# Substitutions in a nanobody designed against a Salibacterium methyltransferase domain-containing protein

Target, a methyltransferase domain-containing protein from Salibacterium: MEDNIFDEMAERFDTPEQIELSEIIGEEIKKKLPDAGSKDVLEYGASTGLVGLQLTGKVRSVQLVDSSEPMLHMAREKISRRSLSNVRVQHADFTKETPELEADVIVMSLVLHHIHDAADLLRQLFRVLRQGGRLLIVDFDKDETMDQHDHIHKTLSHDELTALLTEAGFSSTNIRTFHHGKGLFNEQDASLFLADSVKE

Starting nanobody (both chains are numbered sequentially): QVQLQESGGGLVQPGGSLRLSCAASGSLSKDDLLGWYRQDPGKGRELVALIIDPDKIVYAGSVKGRFTISRDNAKNTVYLEMSSLKPEDTAVYYCNALREIEIFYYEDFWGQGTQVTVSS

A model of the two together, with the target as the first chain:
Amino acid sequence: MEDNIFDEMAERFDTPEQIELSEIIGEEIKKKLPDAGSKDVLEYGASTGLVGLQLTGKVRSVQLVDSSEPMLHMAREKISRRSLSNVRVQHADFTKETPELEADVIVMSLVLHHIHDAADLLRQLFRVLRQGGRLLIVDFDKDETMDQHDHIHKTLSHDELTALLTEAGFSSTNIRTFHHGKGLFNEQDASLFLADSVKE
Amino acid sequence: QVQLQESGGGLVQPGGSLRLSCAASGSLSKDDLLGWYRQDPGKGRELVALIIDPDKIVYAGSVKGRFTISRDNAKNTVYLEMSSLKPEDTAVYYCNALREIEIFYYEDFWGQGTQVTVSS
Repeated sequence: MEDNIFDEMAERFDTPEQIELSEIIGEEIKKKLPDAGSKDVLEYGASTGLVGLQLTGKVRSVQLVDSSEPMLHMAREKISRRSLSNVRVQHADFTKETPELEADVIVMSLVLHHIHDAADLLRQLFRVLRQGGRLLIVDFDKDETMDQHDHIHKTLSHDELTALLTEAGFSSTNIRTFHHGKGLFNEQDASLFLADSVKE
Repeated sequence: QVQLQESGGGLVQPGGSLRLSCAASGSLSKDDLLGWYRQDPGKGRELVALIIDPDKIVYAGSVKGRFTISRDNAKNTVYLEMSSLKPEDTAVYYCNALREIEIFYYEDFWGQGTQVTVSS
């Protein structure tokens, strides 16, 4: 991809606001990954890689997964331009078909509230995760006013998410609100949680 | 939902011209990113041309000056005018619409593709 094409696409998809939010999310995820140099990480819903590419210096490998080919095309260009050797890209939608992938850690940021069948997605993520692996979910805290938007299927309470994670086979779930932001969602103030669950 | 259908592919001699059309069913938004991609056998899809917004059009360097992307809102159609065609332009050409639904959430819609073959 030529430099001017890359710059125009990046300007459109990676706004200053998106970059700032991705850094807030990425820093919280990194706190959960001390001494992770031997871990293979999969990011589900990676988009252009704003969150997942922050992990490349801390882990053995990163697999970026997204259902949007144009978003992954941008992610591939970032990987190439930065000469990253431990990152791969996979086009997939686990609500339709889950390819043969595996990981020690799965990260999913700002995806779950879009998913109609969250229970099924969590079961697919459980299958992909290796024994003893962890699932890290970042999403909006429950806010029924947000559930009125066309883009939102459902925001989940910590208890609702814990129940779904338990049903999918996860254990030792810890969920903590870590950020309150002004105008985070469609000009509305919102809060973010991180959920940390284990496949025993 | 947006459904896309390409047409206008075919066999052409080097130096020839073709016009690809992409008819959309459903409502395209002015904010949808419309583009053409192409794919060689055994390779991934590569960007050929993209309309980012009404005044911002980008082209792959290999086609710049030879190809023109345009949009006709009245006909709900995207075009790719191809001229000075070369054998290396041989590929399946795909129309794409990319919609930003929310921050970090995009949907993309693809046509089935149309074959362009440039052969001496």

All structures and binding outcomes here are computed, and none comes from experiment.

## CDR3 and the neighbouring CDR2 surface

The first variant, Tyr105Arg, replaces a CDR3 ring that rests against target His114. It is predicted to weaken binding. Arginine still reaches His114, so the histidine may suit an aromatic neighbour better than a flexible, charged one. The starting design remains the incumbent, the best design so far.

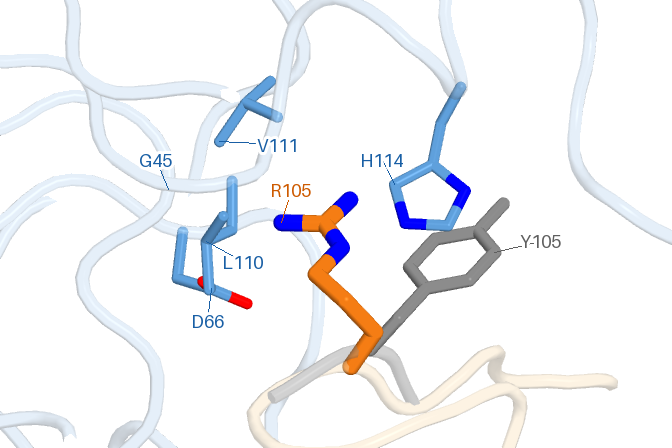
Tyr105Arg near target Asp66, Val111 and His114, with the old side chain gray, the new one orange and target residues blue. Here and below, any dashes link polar atoms that lie close in one sampled model; the description keeps to bonds found in a majority of the models.

In Leu50Val/Tyr106Val/Asp108Asn, the original CDR2 leucine meets target Met9, while in CDR3 the tyrosine meets target Phe13 and Met71 and the aspartate lies along target Ser68, Glu69 and Pro70. Predicted affinity is essentially unchanged, and the incumbent stays. Both valines keep the hydrophobic contacts, and Asn108 hydrogen-bonds to target Ser68, suggesting that smaller side chains can serve at 50 and 106.

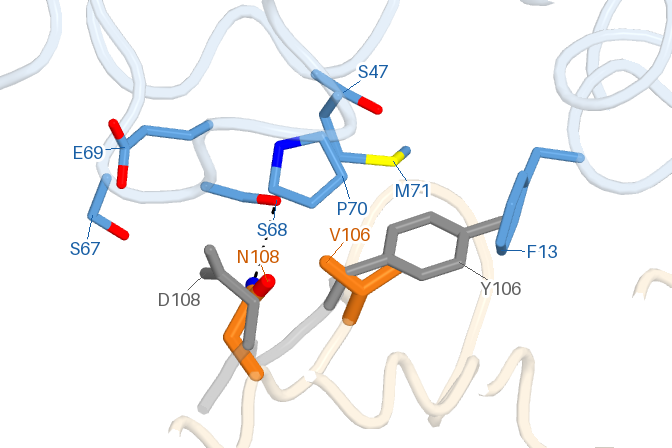
Tyr106Val and Asp108Asn beside target Phe13, Ser68, Pro70 and Met71.

Ile52Glu/Lys56Phe/Glu102Tyr/Asp108Tyr alters both loops. In CDR2, Ile52 contacts target Glu8 and Arg12, and Lys56 forms salt bridges with target Glu8 and Glu11. In CDR3, Glu102 hydrogen-bonds to target His113 and His114, and Asp108 to the target's Glu69 backbone. Predicted affinity is far lower, and no reliable bound arrangement emerges. Lost polar bonds, added bulk and a new acid near target Glu8 are all possible causes.

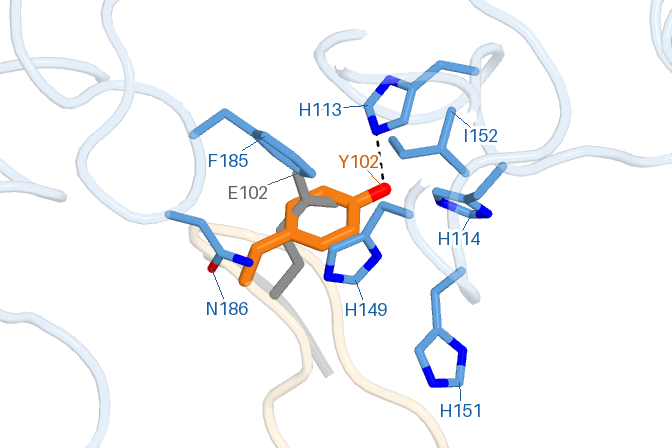
Glu102Tyr near target His113, His114 and Phe185.

Asp31Tyr/Tyr59Gly/Tyr105Phe/Tyr106Leu changes CDR1 Asp31, which grazes target Arg12, and CDR2 Tyr59, which grazes target Glu2 and Ile5. It also replaces the CDR3 tyrosines facing target His114, Phe13 and Met71. The combination is predicted to impair binding. Phe105 and Leu106 keep those partners, while Tyr31 has no stable contact and Gly59 stays peripheral. The contacts do not single out a cause.

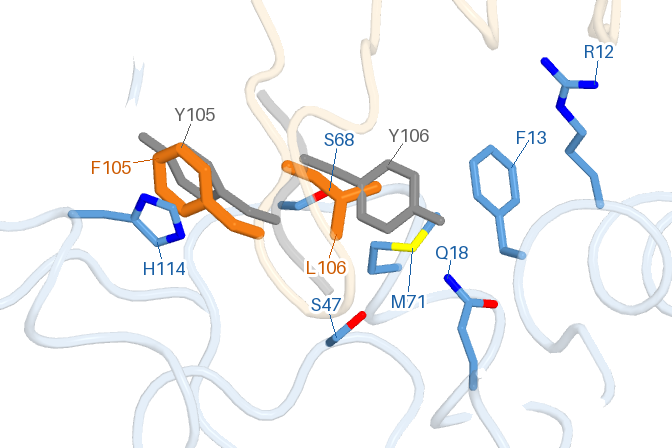
Tyr106Leu and Tyr105Phe with target Phe13, Met71 and His114.

## CDR1 and the CDR3 contacts around target Gln18

Leu33Tyr enlarges a CDR1 residue lying against target Arg12 and Phe13. It is predicted to diminish binding. Tyrosine touches the same residues, but target Arg12 trades its salt bridge with binder Glu100 for one with binder Asp53. The ring may crowd this spot.

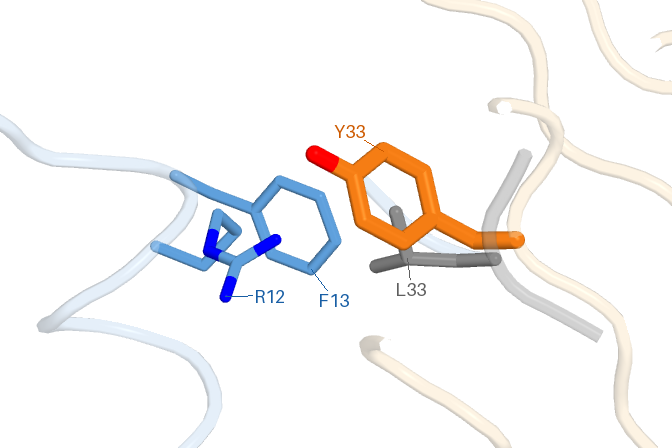
Leu33Tyr beside target Arg12 and Phe13.

Leu33Val/Val58Leu/Glu100Gln/Phe104Gly changes the same leucine, along with Val58 against target Ile5 and Glu8, Glu100 paired with target Arg12, and Phe104 among target Gln18, Leu21, Ser22 and Leu110. Predicted affinity holds about level, so the incumbent stands. Val33 keeps target Phe13 and Leu58 keeps both partners, but Gln100 and Gly104 make only glancing contact. Either the phenylalanine matters less than its contacts imply, or another substitution offsets its loss.

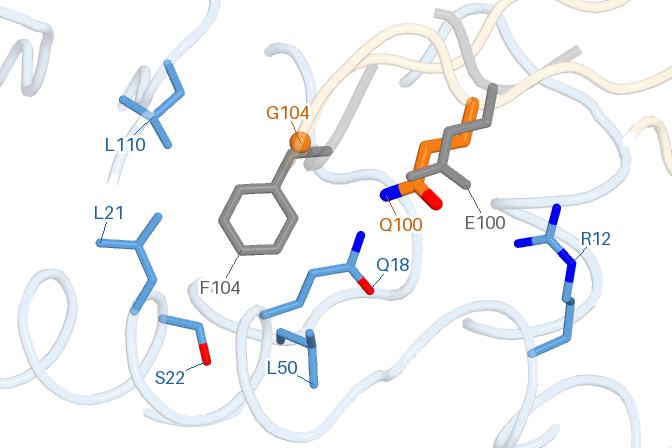
Phe104Gly and Glu100Gln near target Arg12, Gln18, Leu21 and Leu110.

Lys56Arg/Tyr59Asn/Phe104Ser/Tyr106Met replaces the lysine paired with target Glu8 and Glu11, the peripheral Tyr59, and the CDR3 rings facing target Leu21 and Phe13, respectively. Here predicted affinity is lower. Arg56 keeps the salt bridges and Met106 the hydrophobic contacts, while Asn59 and Ser104 only brush the target. Losing Phe104 may contribute, although the preceding variant tolerates its removal.

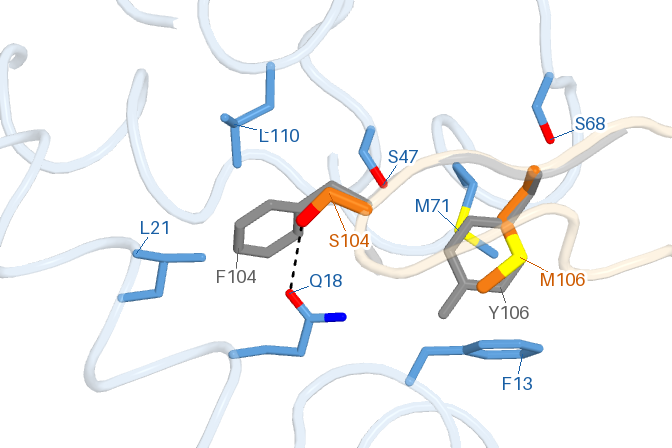
Phe104Ser and Tyr106Met with target Phe13, Leu21, Met71 and Leu110.

Leu33Ser puts a small polar residue where leucine meets target Arg12 and Phe13. It is predicted to improve binding and becomes the incumbent. Serine hardly reaches target Phe13, yet binder Ile52 now contacts target Met9 and binder Leu98 contacts target Met71. Less bulk at 33 probably lets the surrounding residues settle closer.

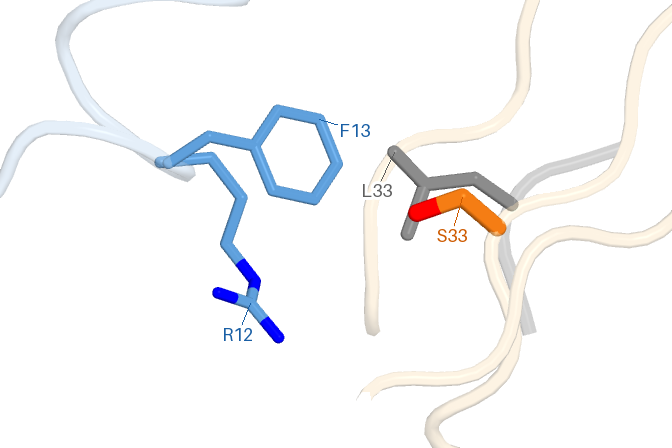
Leu33Ser beside target Arg12 and Phe13.

## CDR3 from target Arg12 to Pro70

Glu100Gln removes the charge from the binder's salt bridge with target Arg12. Binding is predicted to stay much the same, and the Ser33 incumbent is retained. Glutamine hydrogen-bonds to the arginine instead, so a neutral polar partner appears sufficient.

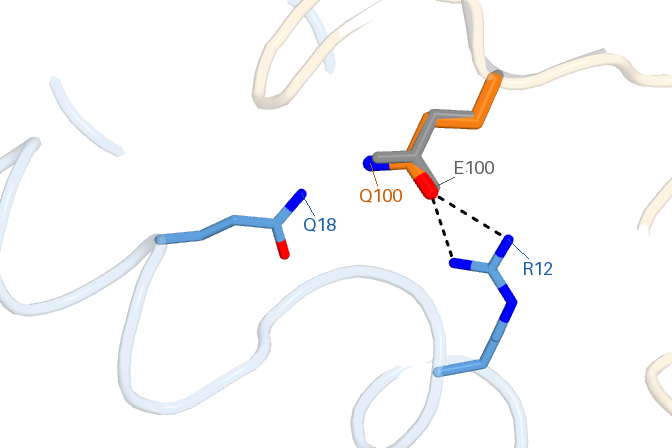
Glu100Gln near target Arg12 and Gln18.

Tyr105Trp enlarges the ring against target His114. Predicted affinity shows no clear change, leaving the incumbent in place. Tryptophan keeps His114 and also reaches target Val111 and Ile115. The site seems to have room for a larger aromatic group without rewarding it.

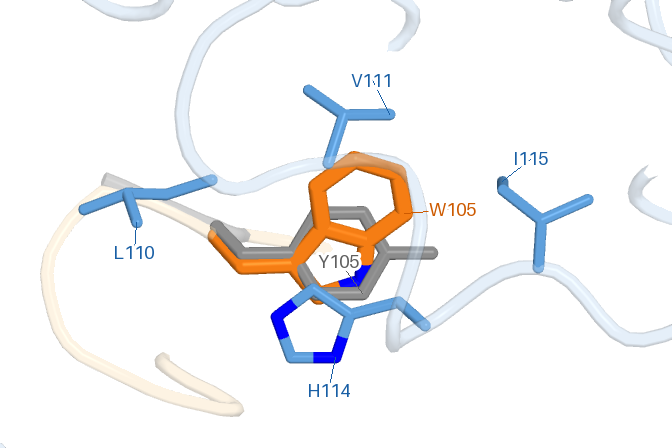
Tyr105Trp with target Val111, His114 and Ile115.

Ser33Leu/Leu50Ala/Tyr105Glu/Tyr106Asn restores leucine where serine skims target Phe13 and shortens Leu50, which touches target Met9. It also replaces Tyr105, against target His114, and Tyr106, which contacts target Phe13 and Met71 and now hydrogen-bonds to target Gln18. This variant is predicted to weaken binding. Leu33 meets target Met9 and Phe13, and Glu105 stays by His114, but Ala50 loses its contact and Asn106 keeps only Met71. Thinner hydrophobic packing and renewed bulk at 33 could both be responsible.

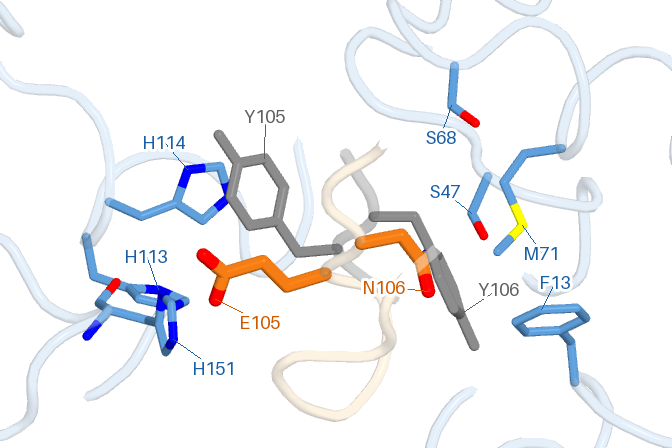
Tyr106Asn and Tyr105Glu near target Phe13, Met71 and His114.

Asp108Phe replaces the aspartate that adjoins target Ser68 and Pro70 and hydrogen-bonds to the Glu69 backbone. It is predicted to impair binding severely, and the complex can no longer be modelled with confidence. A ring cannot supply that bond and probably does not fit. The same problem may have affected the earlier variant carrying Tyr108.

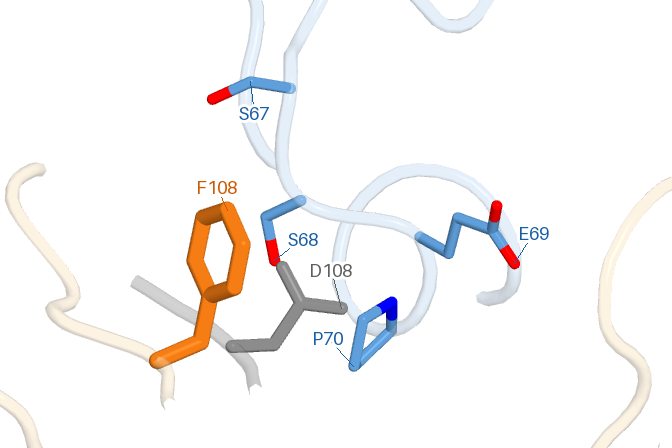
Asp108Phe beside target Ser68, Glu69 and Pro70.

Ser33Val/Asp53Thr/Phe104Gly/Tyr105Arg alters the serine near target Phe13, the CDR2 aspartate now paired with target Arg12, and the rings facing target Leu21 and His114. The result is lower predicted affinity. Val33 contacts target Arg12 and Phe13, Thr53 gives up the salt bridge, and Gly104 makes only a backbone hydrogen bond to target Ser47. Arg105 gains a salt bridge with target Asp66, but it was unfavorable alone and may be again.

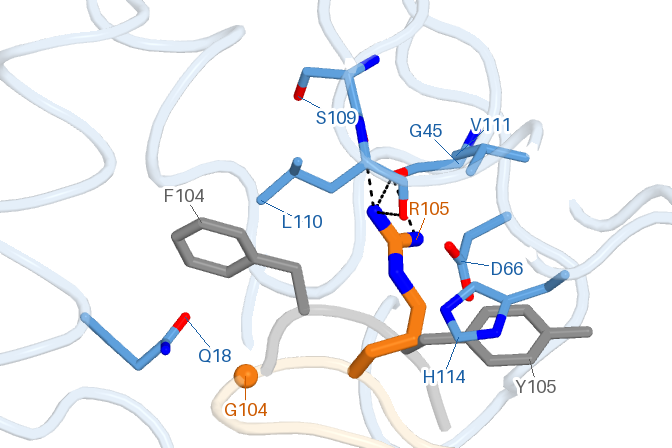
Phe104Gly and Tyr105Arg near target Gln18, Asp66, Leu110 and His114.

## CDR2 on the first target helix, and the CDR3 tip

Ile52Leu/Ile101His/Ile103Pro replaces isoleucines that touch target Glu8, Met9 and Arg12 (position 52), His151 (101), and Gln18 and Leu21 (103). The set is predicted to boost binding and becomes the incumbent. Leu52 reaches target Phe13, His101 adds a backbone hydrogen bond to target His151, and Pro103 stays against target Gln18. Binder Lys56 loses target Glu11, and binder Glu102 loses target His114. Better helix packing or a proline-stiffened loop could explain the gain, but no substitution is tested alone.

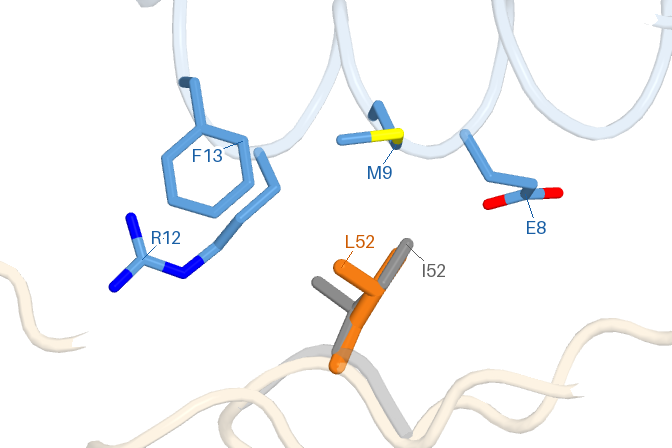
Ile52Leu with target Glu8, Met9, Arg12 and Phe13.

Leu50Tyr/Asp53Leu/Tyr59Asn/Tyr106Val changes the residues that contact target Met9, pair with target Arg12, bond through the backbone to target Asn4, and cover target Phe13 and Met71, respectively. Binding is predicted to weaken sharply. Tyr50 finds no stable partner, Leu53 and Asn59 merely graze the target, and Val106 keeps Phe13 and Met71 but not the hydrogen bond to target Gln18. Valine at 106 was tolerated in an earlier combination, so the CDR2 substitutions are the likelier cause.

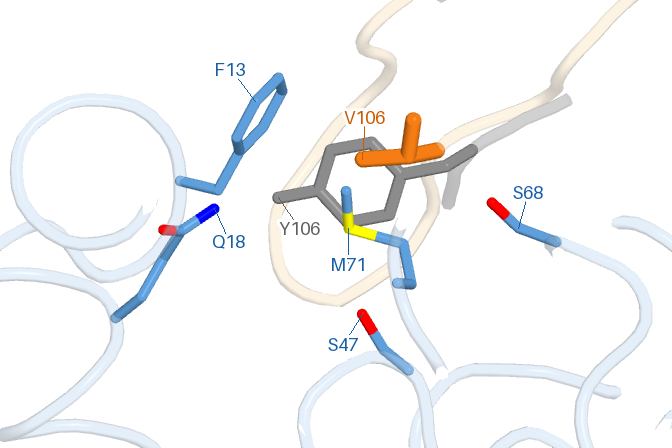
Tyr106Val near target Phe13, Gln18 and Met71.

Asp53Thr/Val58Leu/Glu100Gln/Tyr106Ile neutralizes both acids paired with target Arg12, lengthens the valine against target Ile5 and Glu8, and replaces the tyrosine over target Phe13 and Met71. Predicted affinity is higher, making this the incumbent. Thr53 scarcely meets Arg12, Gln100 hydrogen-bonds to it, and Leu58 and Ile106 keep the hydrophobic contacts. In the binder framework, Tyr37 now touches target Pro70 and Arg45 bonds to target Glu69. These contacts also appeared in the first Val106 variant, though without a gain, so reseating may be only part of the explanation.

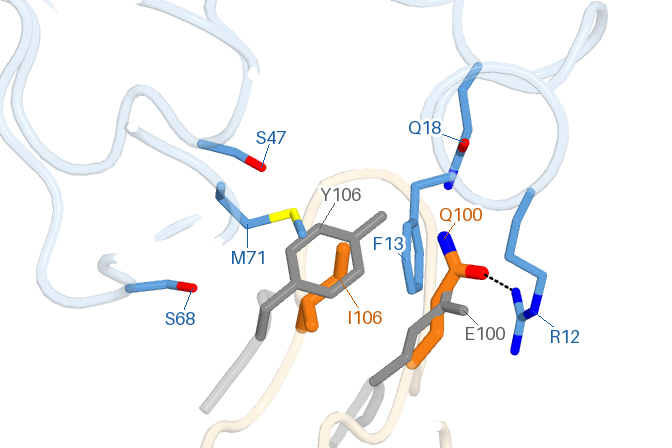
Tyr106Ile and Glu100Gln with target Arg12, Phe13 and Met71.

Leu58Tyr/His101Tyr/Glu102Met replaces the leucine against target Ile5 and Glu8, the histidine against target His151, and the glutamate that hydrogen-bonds to target His113 beside His151 and Phe185. It is predicted to diminish binding, and the nanobody shifts on the target. Tyr58 keeps only Ile5, Tyr101 stays on His151, and Met102 just skims target Phe185 and Asn186. Loss of the polar anchor at 102 is a plausible contributor.

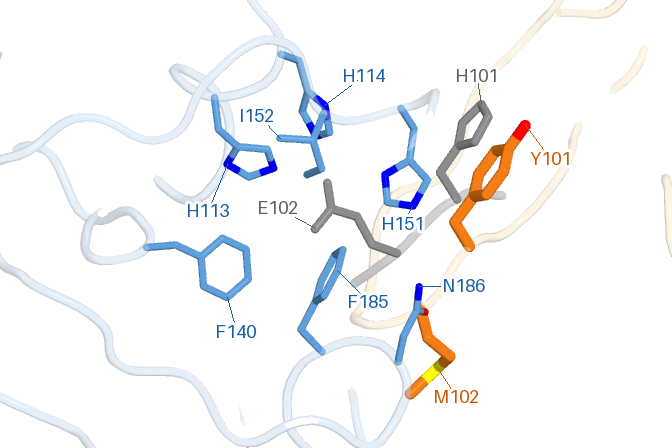
Glu102Met and His101Tyr near target His113, His151 and Phe185.

Leu52Met/Leu58Ser/Pro103Met/Tyr105Leu changes two leucines along the target helix spanning Ile5 to Phe13, the proline now against target Leu21, and the tyrosine against target His114 and His151. Predicted affinity is much lower. Met52 and Ser58 both lose target Glu8, and Leu105 keeps only His114. Met103 moves toward target His149, Ile152 and Phe185, while the framework contacts with target Glu69 and Pro70 disappear. CDR3 may rearrange without its proline, at a cost to the rest of the interface.

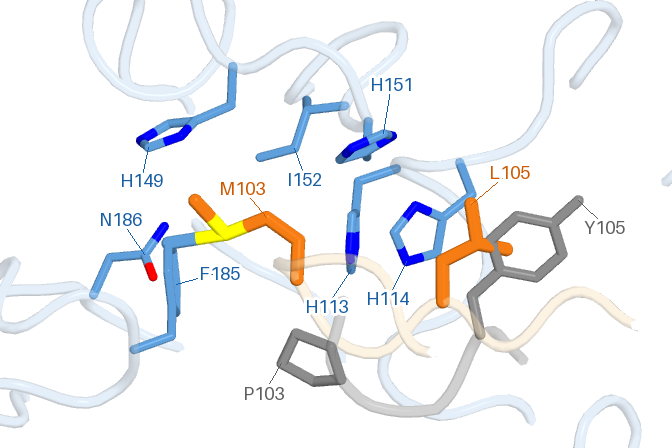
Pro103Met and Tyr105Leu near target His114, His149, Ile152 and Phe185, with the old binder laid onto the new pose.

## The complete interface

The best design carries Leu33Ser/Ile52Leu/Asp53Thr/Val58Leu/Glu100Gln/Ile101His/Ile103Pro/Tyr106Ile. Its predicted affinity is far higher than that of the starting nanobody, and its interface is modelled with confidence.

Its sequence: QVQLQESGGGLVQPGGSLRLSCAASGSLSKDDSLGWYRQDPGKGRELVALILTPDKILYAGSVKGRFTISRDNAKNTVYLEMSSLKPEDTAVYYCNALRQHEPFYIEDFWGQGTQVTVSS

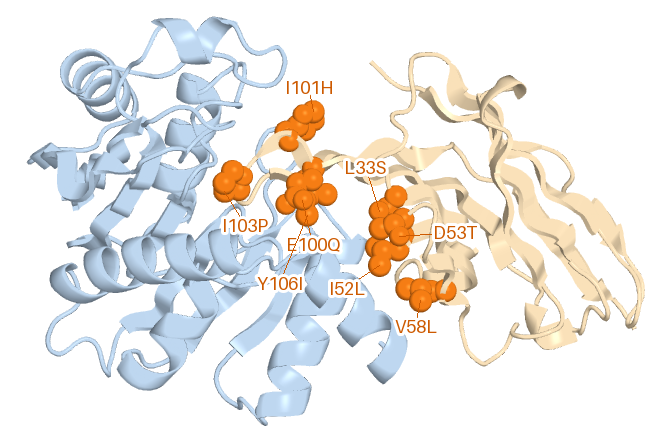
The whole final complex, with the target pale blue, the binder pale orange and side chains that differ from the start shown as orange spheres.

The predictions favor medium-sized aliphatic side chains over target Ile5, Met9, Phe13 and Met71, supplied by binder Leu47, Leu50, Leu52, Leu58, Leu98 and Ile106. Next to them, a small residue at binder position 33 gives the only gain traced to a single substitution. Target Arg12 appears satisfied by neutral Gln100, while binder Lys56 pairs with target Glu8.

Along the rest of CDR3, the favored arrangement has His101 against target His151, Glu102 bonded to target His113, Pro103 beside target Leu21, and tyrosine or tryptophan at 105 against target His114. Binder Phe104 nestles among target Leu21, Ile25, Val51 and Leu110, although it is not shown to be essential. Target Ser68 to Pro70 suits a small polar residue at binder position 108, flanked by framework Tyr37, Arg45 and Trp110.

The clearest substitutions to avoid are an aromatic ring at binder position 108, added bulk at 33 and arginine at 105. On weaker evidence from combined variants, the predictions also disfavor alanine or tyrosine at 50 and replacement of Glu102 with tyrosine or methionine.